Scientist: The target is bacterial peptide deformylase, which removes the formyl group from newly made proteins. The site spans helices, strands and loops, mixing hydrophobic and charged residues.

The target sequence is: MILKVPKEAESPMLYKPSRELSLEEIKSAKIKKFTVDLIETMYAKNGVGIASVQVANPIALCIIARDFTPEKKTDMVLINPKFEKVSVLRDWDEEGCLSVPKIYGKVRRYKKIKVSALDENGEKLEFVAKEFFARICQHEIDHLNGILFNSKAKNLHSLDAQAMIERQSKLEDKK

The starting design, a 74-residue minibinder, is: SKEEIREILKALQNAARKRYLRLQRRIERLEAVIEARGIKDPASRKARLLRALNFEQLRTAFEMYRIDQAIEKL

Modelled complex:
Amino acid sequence: MILKVPKEAESPMLYKPSRELSLEEIKSAKIKKFTVDLIETMYAKNGVGIASVQVANPIALCIIARDFTPEKKTDMVLINPKFEKVSVLRDWDEEGCLSVPKIYGKVRRYKKIKVSALDENGEKLEFVAKEFFARICQHEIDHLNGILFNSKAKNLHSLDAQAMIERQSKLEDKK
Amino acid sequence: SKEEIREILKALQNAARKRYLRLQRRIERLEAVIEARGIKDPASRKARLLRALNFEQLRTAFEMYRIDQAIEKL
């Protein structure tokens, strides 16, 4: 089932820490079904990741789409995740968020982090994330801590590629 | 010179626009195939390709934006 993703202005829980899950909850049929629905919602919205709080469920659970993970085999479920930097190196890149539609900005993230979490079976998961995968992990874990990308971003802007194309086409026709 | 830089930026802008539109046509064709075949599995090869194309198109739009900003600053 595709869940609703409210805009940030309609969802004050986006700015609050999400509740951690117990092992009993992780293994419950309710959380397993919710995880399937959250993954489906992420793909329907063309997200590279999604946090549970973005669908008005403030639990410490997020998803990273498989094609942006190193192995590209299964969508990655992170439950009660935390991260810490591995090095001080950071870079700037554009970020957006399903809860803040059509708004983008440059955010500085660590290039390499260590992530610790529980997986969808309640088993411990620990790995080093790099580059774009590390950026997604930091973005989604921030959501679970009540932090949206736009509070960290510089050069916030709308992105309307069709308008850019149409404007350029008109300039070329006047030549 | 500024004139040489402007010509380079306009060429890059045109290339990015053409790439964006080419990706849009591929996305539309793939969406039609997915619909016609009733493909619902996100792990299917076509669904994964569609997501990759959408992501590449978004990165191309960022490139278009950056080039537009660079031209405005000349």

Colleague: Every structure and binding outcome here is computed rather than measured. Each variant is compared with the template, the best design so far.

Scientist: Should Gln13 to His with Phe62 to Val be considered a gain-of-binding variant?

Colleague: No, it is predicted to lose binding. In the template, Gln13 on helix 1 touches target Gln168, and Phe62 on helix 2 rests against target Glu94, Tyr104 and Leu159. The variant cannot be placed reliably. Valine may be too small, but neither substitution is isolated.

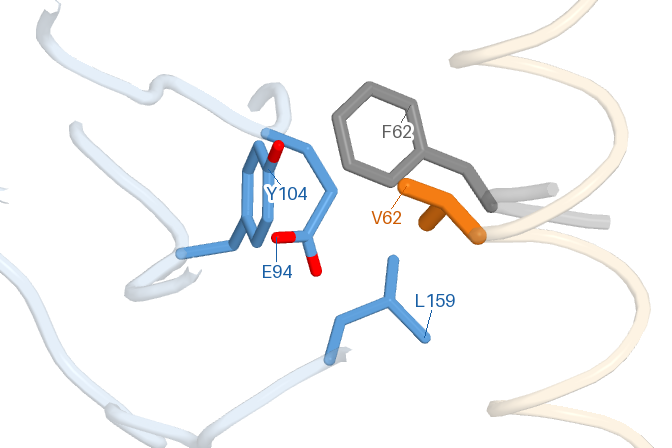
Phe62 to Val beside target Glu94, Tyr104 and Leu159, with the old side chain gray, the new one orange and target residues blue. Dashes in these pictures mark polar contacts in a single prediction; the text follows the consensus of the predictions, so the two can differ.

Scientist: Does the binder bind better with Ala43 to Gly and Tyr65 to Arg?

Colleague: No, the prediction is worse, with no dependable bound arrangement. Loop residue Ala43 only grazes target Arg66, whereas Tyr65 lies against target His157, Leu159 and Met164. Arginine may suit that largely nonpolar patch poorly, though glycine could contribute.

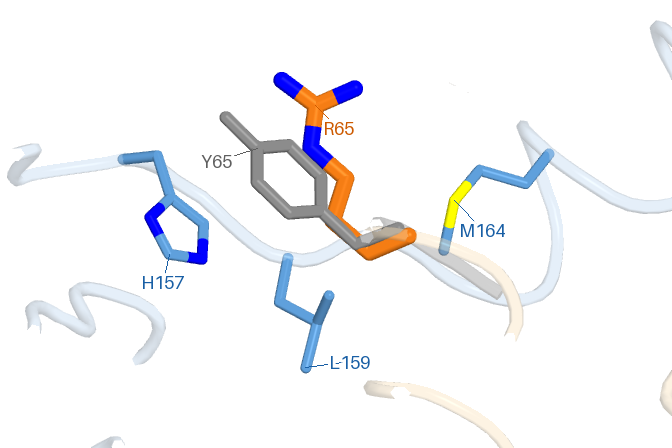
Tyr65 to Arg, overlaid on the template's pose, near target His157, Leu159 and Met164.

Scientist: What's the effect of Phe62 to Ile?

Colleague: Negative, as modelled. Docking becomes uncertain with this substitution alone. Hydrophobicity seems insufficient: branched isoleucine probably cannot cover target Glu94, Tyr104 and Leu159 as a flat ring does.

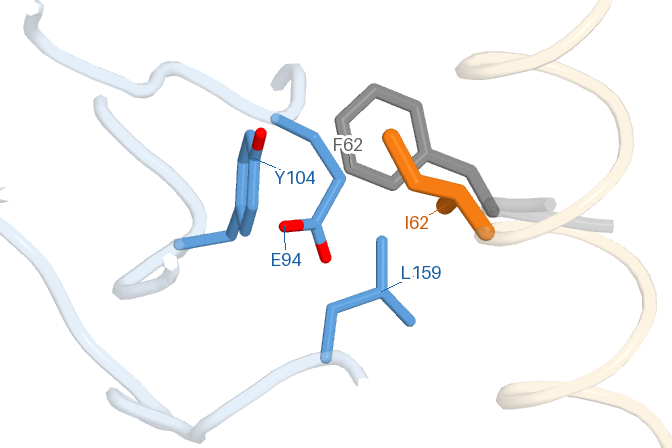
Phe62 to Ile beside target Glu94, Tyr104 and Leu159.

Scientist: How does Ala61 to Leu change affinity?

Colleague: It is predicted to raise it. Alanine on helix 2 touches target Leu159, and leucine also reaches Ala161, plausibly burying more nonpolar surface, although binder Met64 loses target Ile165. This becomes the template.

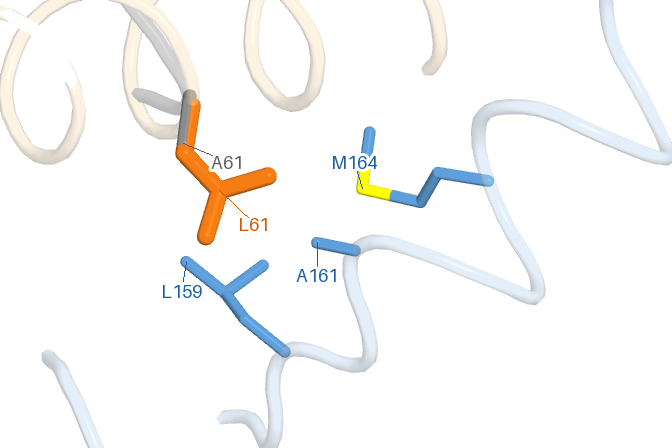
Ala61 to Leu near target Leu159, Ala161 and Met164.

Scientist: Quick sanity check on Asp68 to Leu: gain, loss, or wash?

Colleague: A predicted loss. Asp68 on helix 2 forms a salt bridge with target Arg167 and a hydrogen bond to Gln168. Leucine's side chain can make neither, which may explain why no convincing complex emerges.

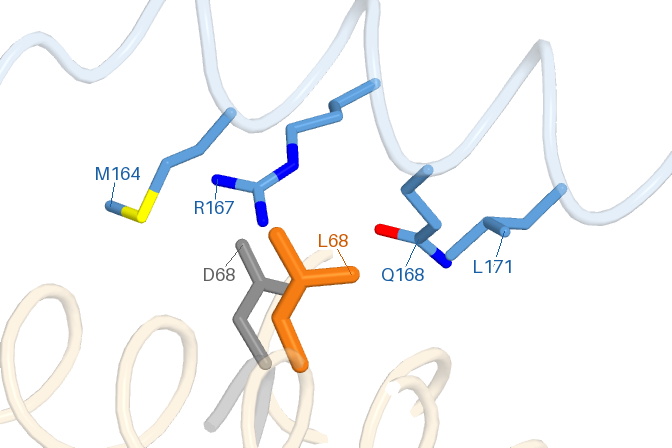
Asp68 to Leu near target Arg167 and Gln168.

Scientist: Is Arg48 to Gln with Tyr65 to Trp a gain-of-binding variant?

Colleague: No, computed binding falls, and placement is unreliable. Arg48 on helix 2 pairs with target Asp67 and hydrogen-bonds to the backbone of Lys72. Glutamine removes the charge, while tryptophan might crowd target His157 and Leu159. Either could be responsible.

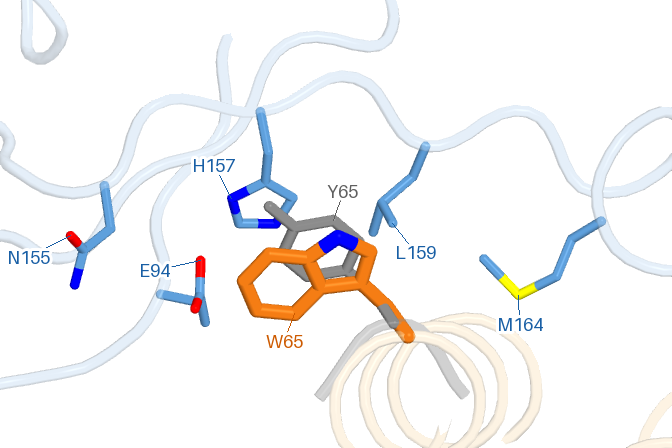
Tyr65 to Trp near target His157, Leu159 and Met164.

Scientist: Is binding better with Asn14 to Arg and Arg66 to Tyr?

Colleague: Yes, it is predicted to be better. Binder Arg66 has no steady partner, but tyrosine there hydrogen-bonds to target Glu94 and Asn155 and lies against Glu94 and Lys106, a polar patch suited to a ring bearing a hydroxyl. On helix 1, Arg14 meets target Glu172, which asparagine only brushes. Either may help, and both carry forward.

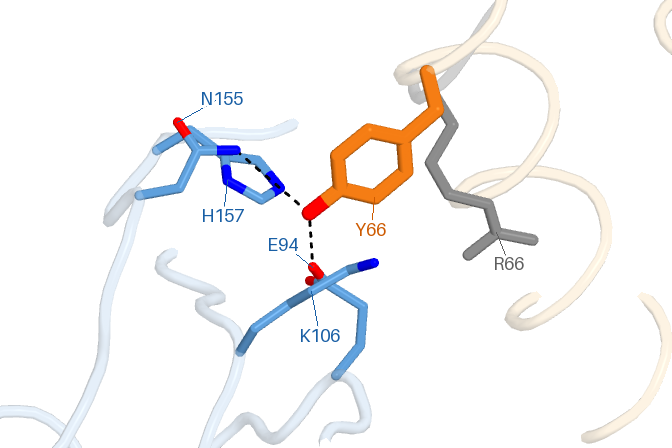
Arg66 to Tyr among target Glu94, Lys106 and Asn155.

Scientist: What's the effect of Ala43 to Trp with Phe62 to Tyr?

Colleague: Negative, by prediction. Tyr62 keeps phenylalanine's partners, Trp43 adds contacts with target Tyr43, Arg66 and Asp75, and binder Arg17 gains a hydrogen bond to target Gln168. However, binder Pro42, Arg48 and Arg51 lose their respective links to target Tyr43, Lys72 and Asp67. Tryptophan may displace its neighbours, or the added hydroxyl may be costly to bury.

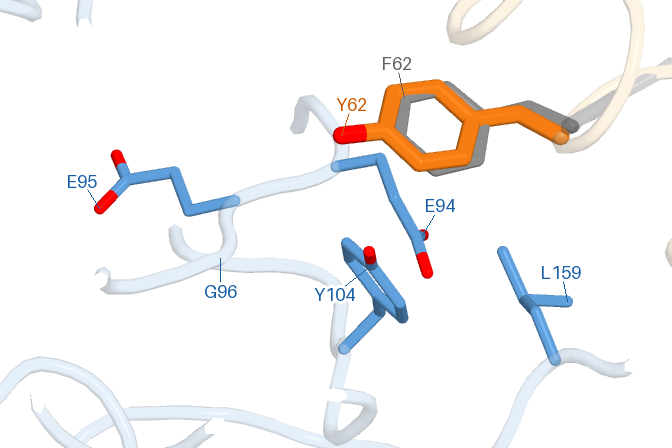
Phe62 to Tyr beside target Glu94, Tyr104 and Leu159.

Scientist: How does Tyr20 to Leu change affinity?

Colleague: Modelled affinity rises. Tyrosine on helix 1 contacts target Ala161 and Ile165, while leucine contacts Ile165 and Gln168. Binder Arg17 trades target Ile165 for packing against Leu171 and Glu172 and a hydrogen bond to Gln168, while binder Gln13 and Arg14 lose contacts. The smaller side chain may let the helices settle together differently. Leu20 joins the template.

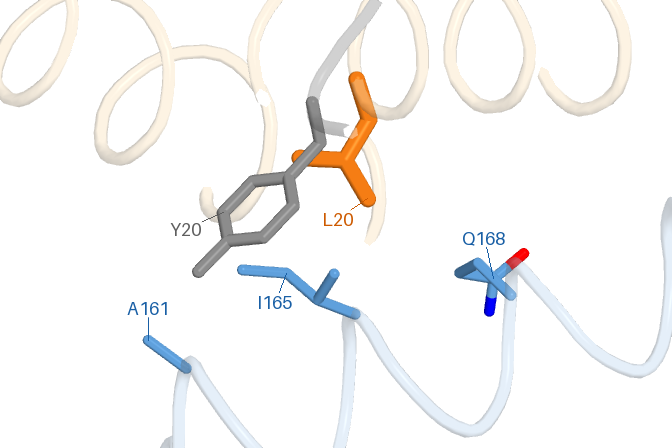
Tyr20 to Leu near target Ala161, Ile165 and Gln168.

Scientist: Phe55 to Met: gain, loss, or wash?

Colleague: An expected loss. Phe55 on helix 2 nestles against target Val48, Phe68 and Phe132. Methionine keeps the aromatic partners but misses Val48, suggesting that a broad, rigid ring fills this hydrophobic patch better.

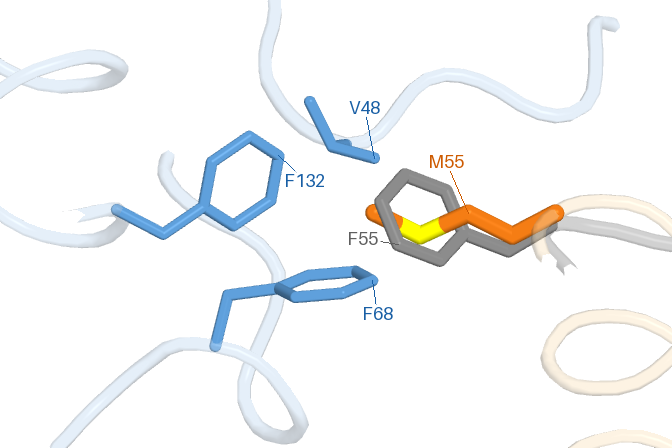
Phe55 to Met among target Val48, Phe68 and Phe132.

Scientist: Should Ala43 to Gly with Gln69 to Glu count as a gain-of-binding variant?

Colleague: Yes, it gains predicted binding, and both substitutions are kept. The contacts don't explain why. Gly43 grazes target Arg66 as alanine does, and Glu69 on helix 2 just reaches target Asn155, where glutamine has no steady contact. Binder Arg51 even approaches the like-charged target Arg66.

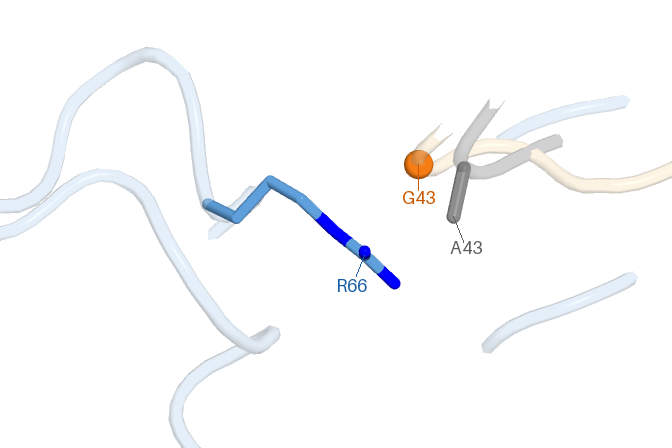
Ala43 to Gly near target Arg66.

Scientist: Does the binder bind better with Pro42 to Asp?

Colleague: No, worse in the prediction. Both residues lean on target Tyr43, and binder Arg51 moves away from target Arg66, so the contacts offer no clear cause. Proline's rigidity may support the loop.

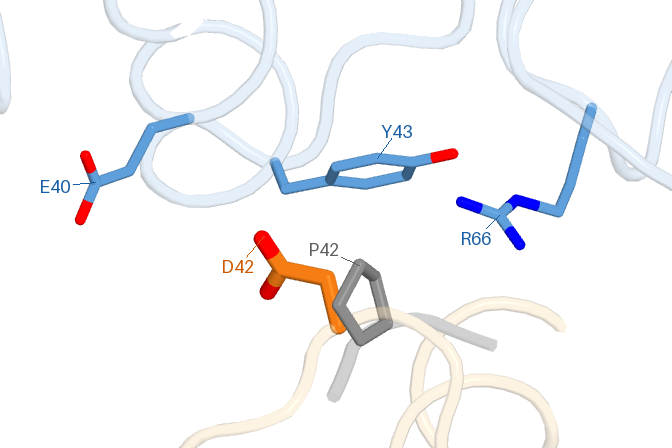
Pro42 to Asp near target Glu40, Tyr43 and Arg66.

Scientist: What's the effect of Leu21 to Ala with Gln57 to Ser?

Colleague: Strongly negative, as computed, with no credible docking. Leu21 on helix 1 lies along target Gln168, Ser169 and Glu172, and Gln57 on helix 2 meets target Ile165. Shortening both probably strips packing from that target helix, though their shares are unknown.

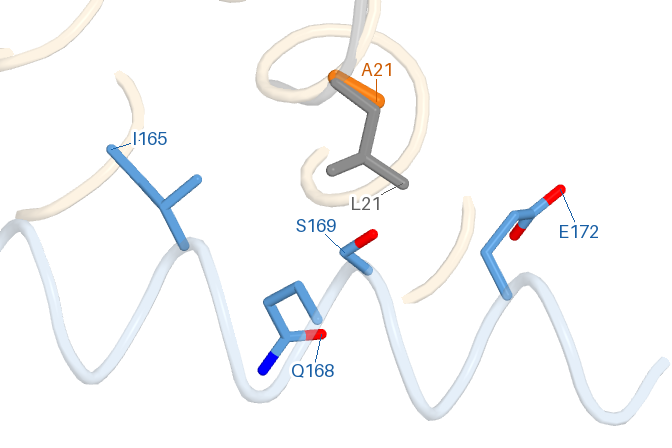
Leu21 to Ala, overlaid on the template's pose, near target Gln168, Ser169 and Glu172.

Scientist: How do Leu20 to Arg and Leu58 to Phe change affinity?

Colleague: They are predicted to lower it sharply, leaving the binder's position uncertain. Leu20 sits against target Ile165 and Gln168, and Leu58 on helix 2 against target Tyr104. Arginine may put charge on a nonpolar surface, phenylalanine may be too bulky, or both.

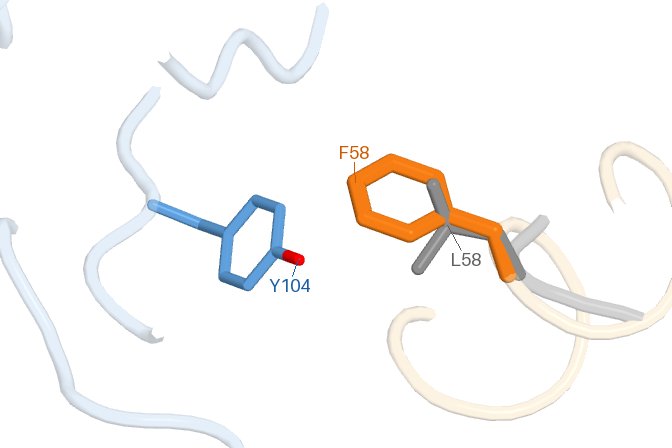
Leu58 to Phe, overlaid on the template's pose, beside target Tyr104.

Scientist: Quick check on Arg59 to Glu: gain, loss, or wash?

Colleague: A modelled loss. Arg59 on helix 2 forms a salt bridge with target Asp93, whereas glutamate finds no lasting partner. Reversing the charge presumably replaces attraction with repulsion.

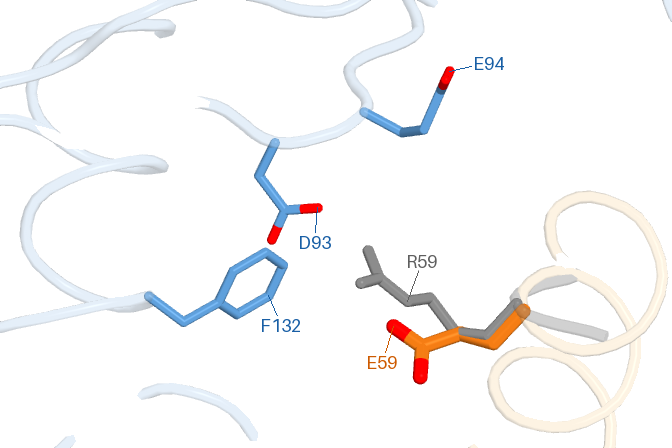
Arg59 to Glu near target Asp93, Glu94 and Phe132.

Scientist: Is Leu61 to Ala a gain-of-binding variant?

Colleague: No, predicted binding is about the same, so Leu61 stays. Alanine only skims target Leu159, Ala161 and Met164, which leucine covers. Binder Leu20 and Met64 pick up target Met164, although Arg17 and Leu20 lose other contacts. That repacking may compensate, so leucine's earlier advantage seems to depend on its surroundings.

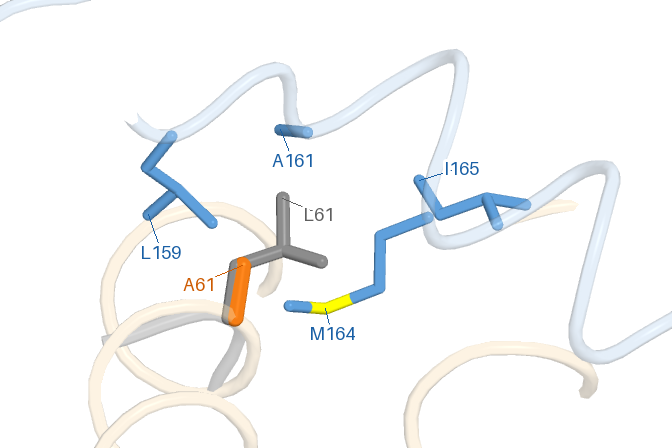
Leu61 to Ala near target Leu159, Ala161 and Met164.

Scientist: Which design comes out best overall?

Colleague: The one combining Asn14 to Arg, Tyr20 to Leu, Ala43 to Gly, Ala61 to Leu, Arg66 to Tyr and Gln69 to Glu. It is predicted to bind far better than the start, with a confidently modelled interface.

Its sequence is: SKEEIREILKALQRAARKRLLRLQRRIERLEAVIEARGIKDPGSRKARLLRALNFEQLRTLFEMYYIDEAIEKL

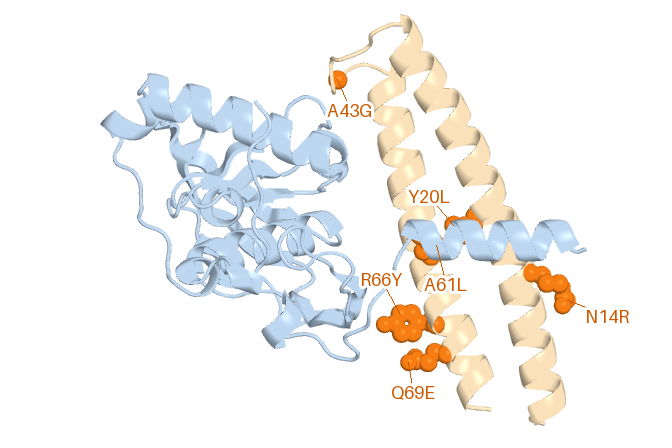
The final complex, with the target pale blue, the binder pale orange and side chains that differ from the start as orange spheres.

Scientist: So what does this target want from a binder?

Colleague: The predictions favor aromatic side chains along binder helix 2: Phe55 against target Val48, Phe68 and Phe132, and Phe62 against target Glu94, Tyr104 and Leu159. They also favor a positive residue at 59 facing target Asp93, aspartate at 68 and proline at 42. Tyr66 adds hydrogen bonds to target Glu94 and Asn155, though its benefit is not separated from Arg14's.

Along the target helix around Ile165 and Gln168, they favor leucine over tyrosine at binder position 20, with Leu21 and Gln57 packing nearby. Position 61 accepts leucine or alanine in the final setting.

They argue against replacing the rings at 55 and 62 with nonaromatic chains, reversing the charge at 59 or making 68 hydrophobic. Paired substitutions warn, less specifically, against shortening 21 and 57, adding charge at 20 or bulk at 43 and 58, and replacing Arg48 or Tyr65. Extra contacts at one position need not improve predicted binding when neighbours lose theirs.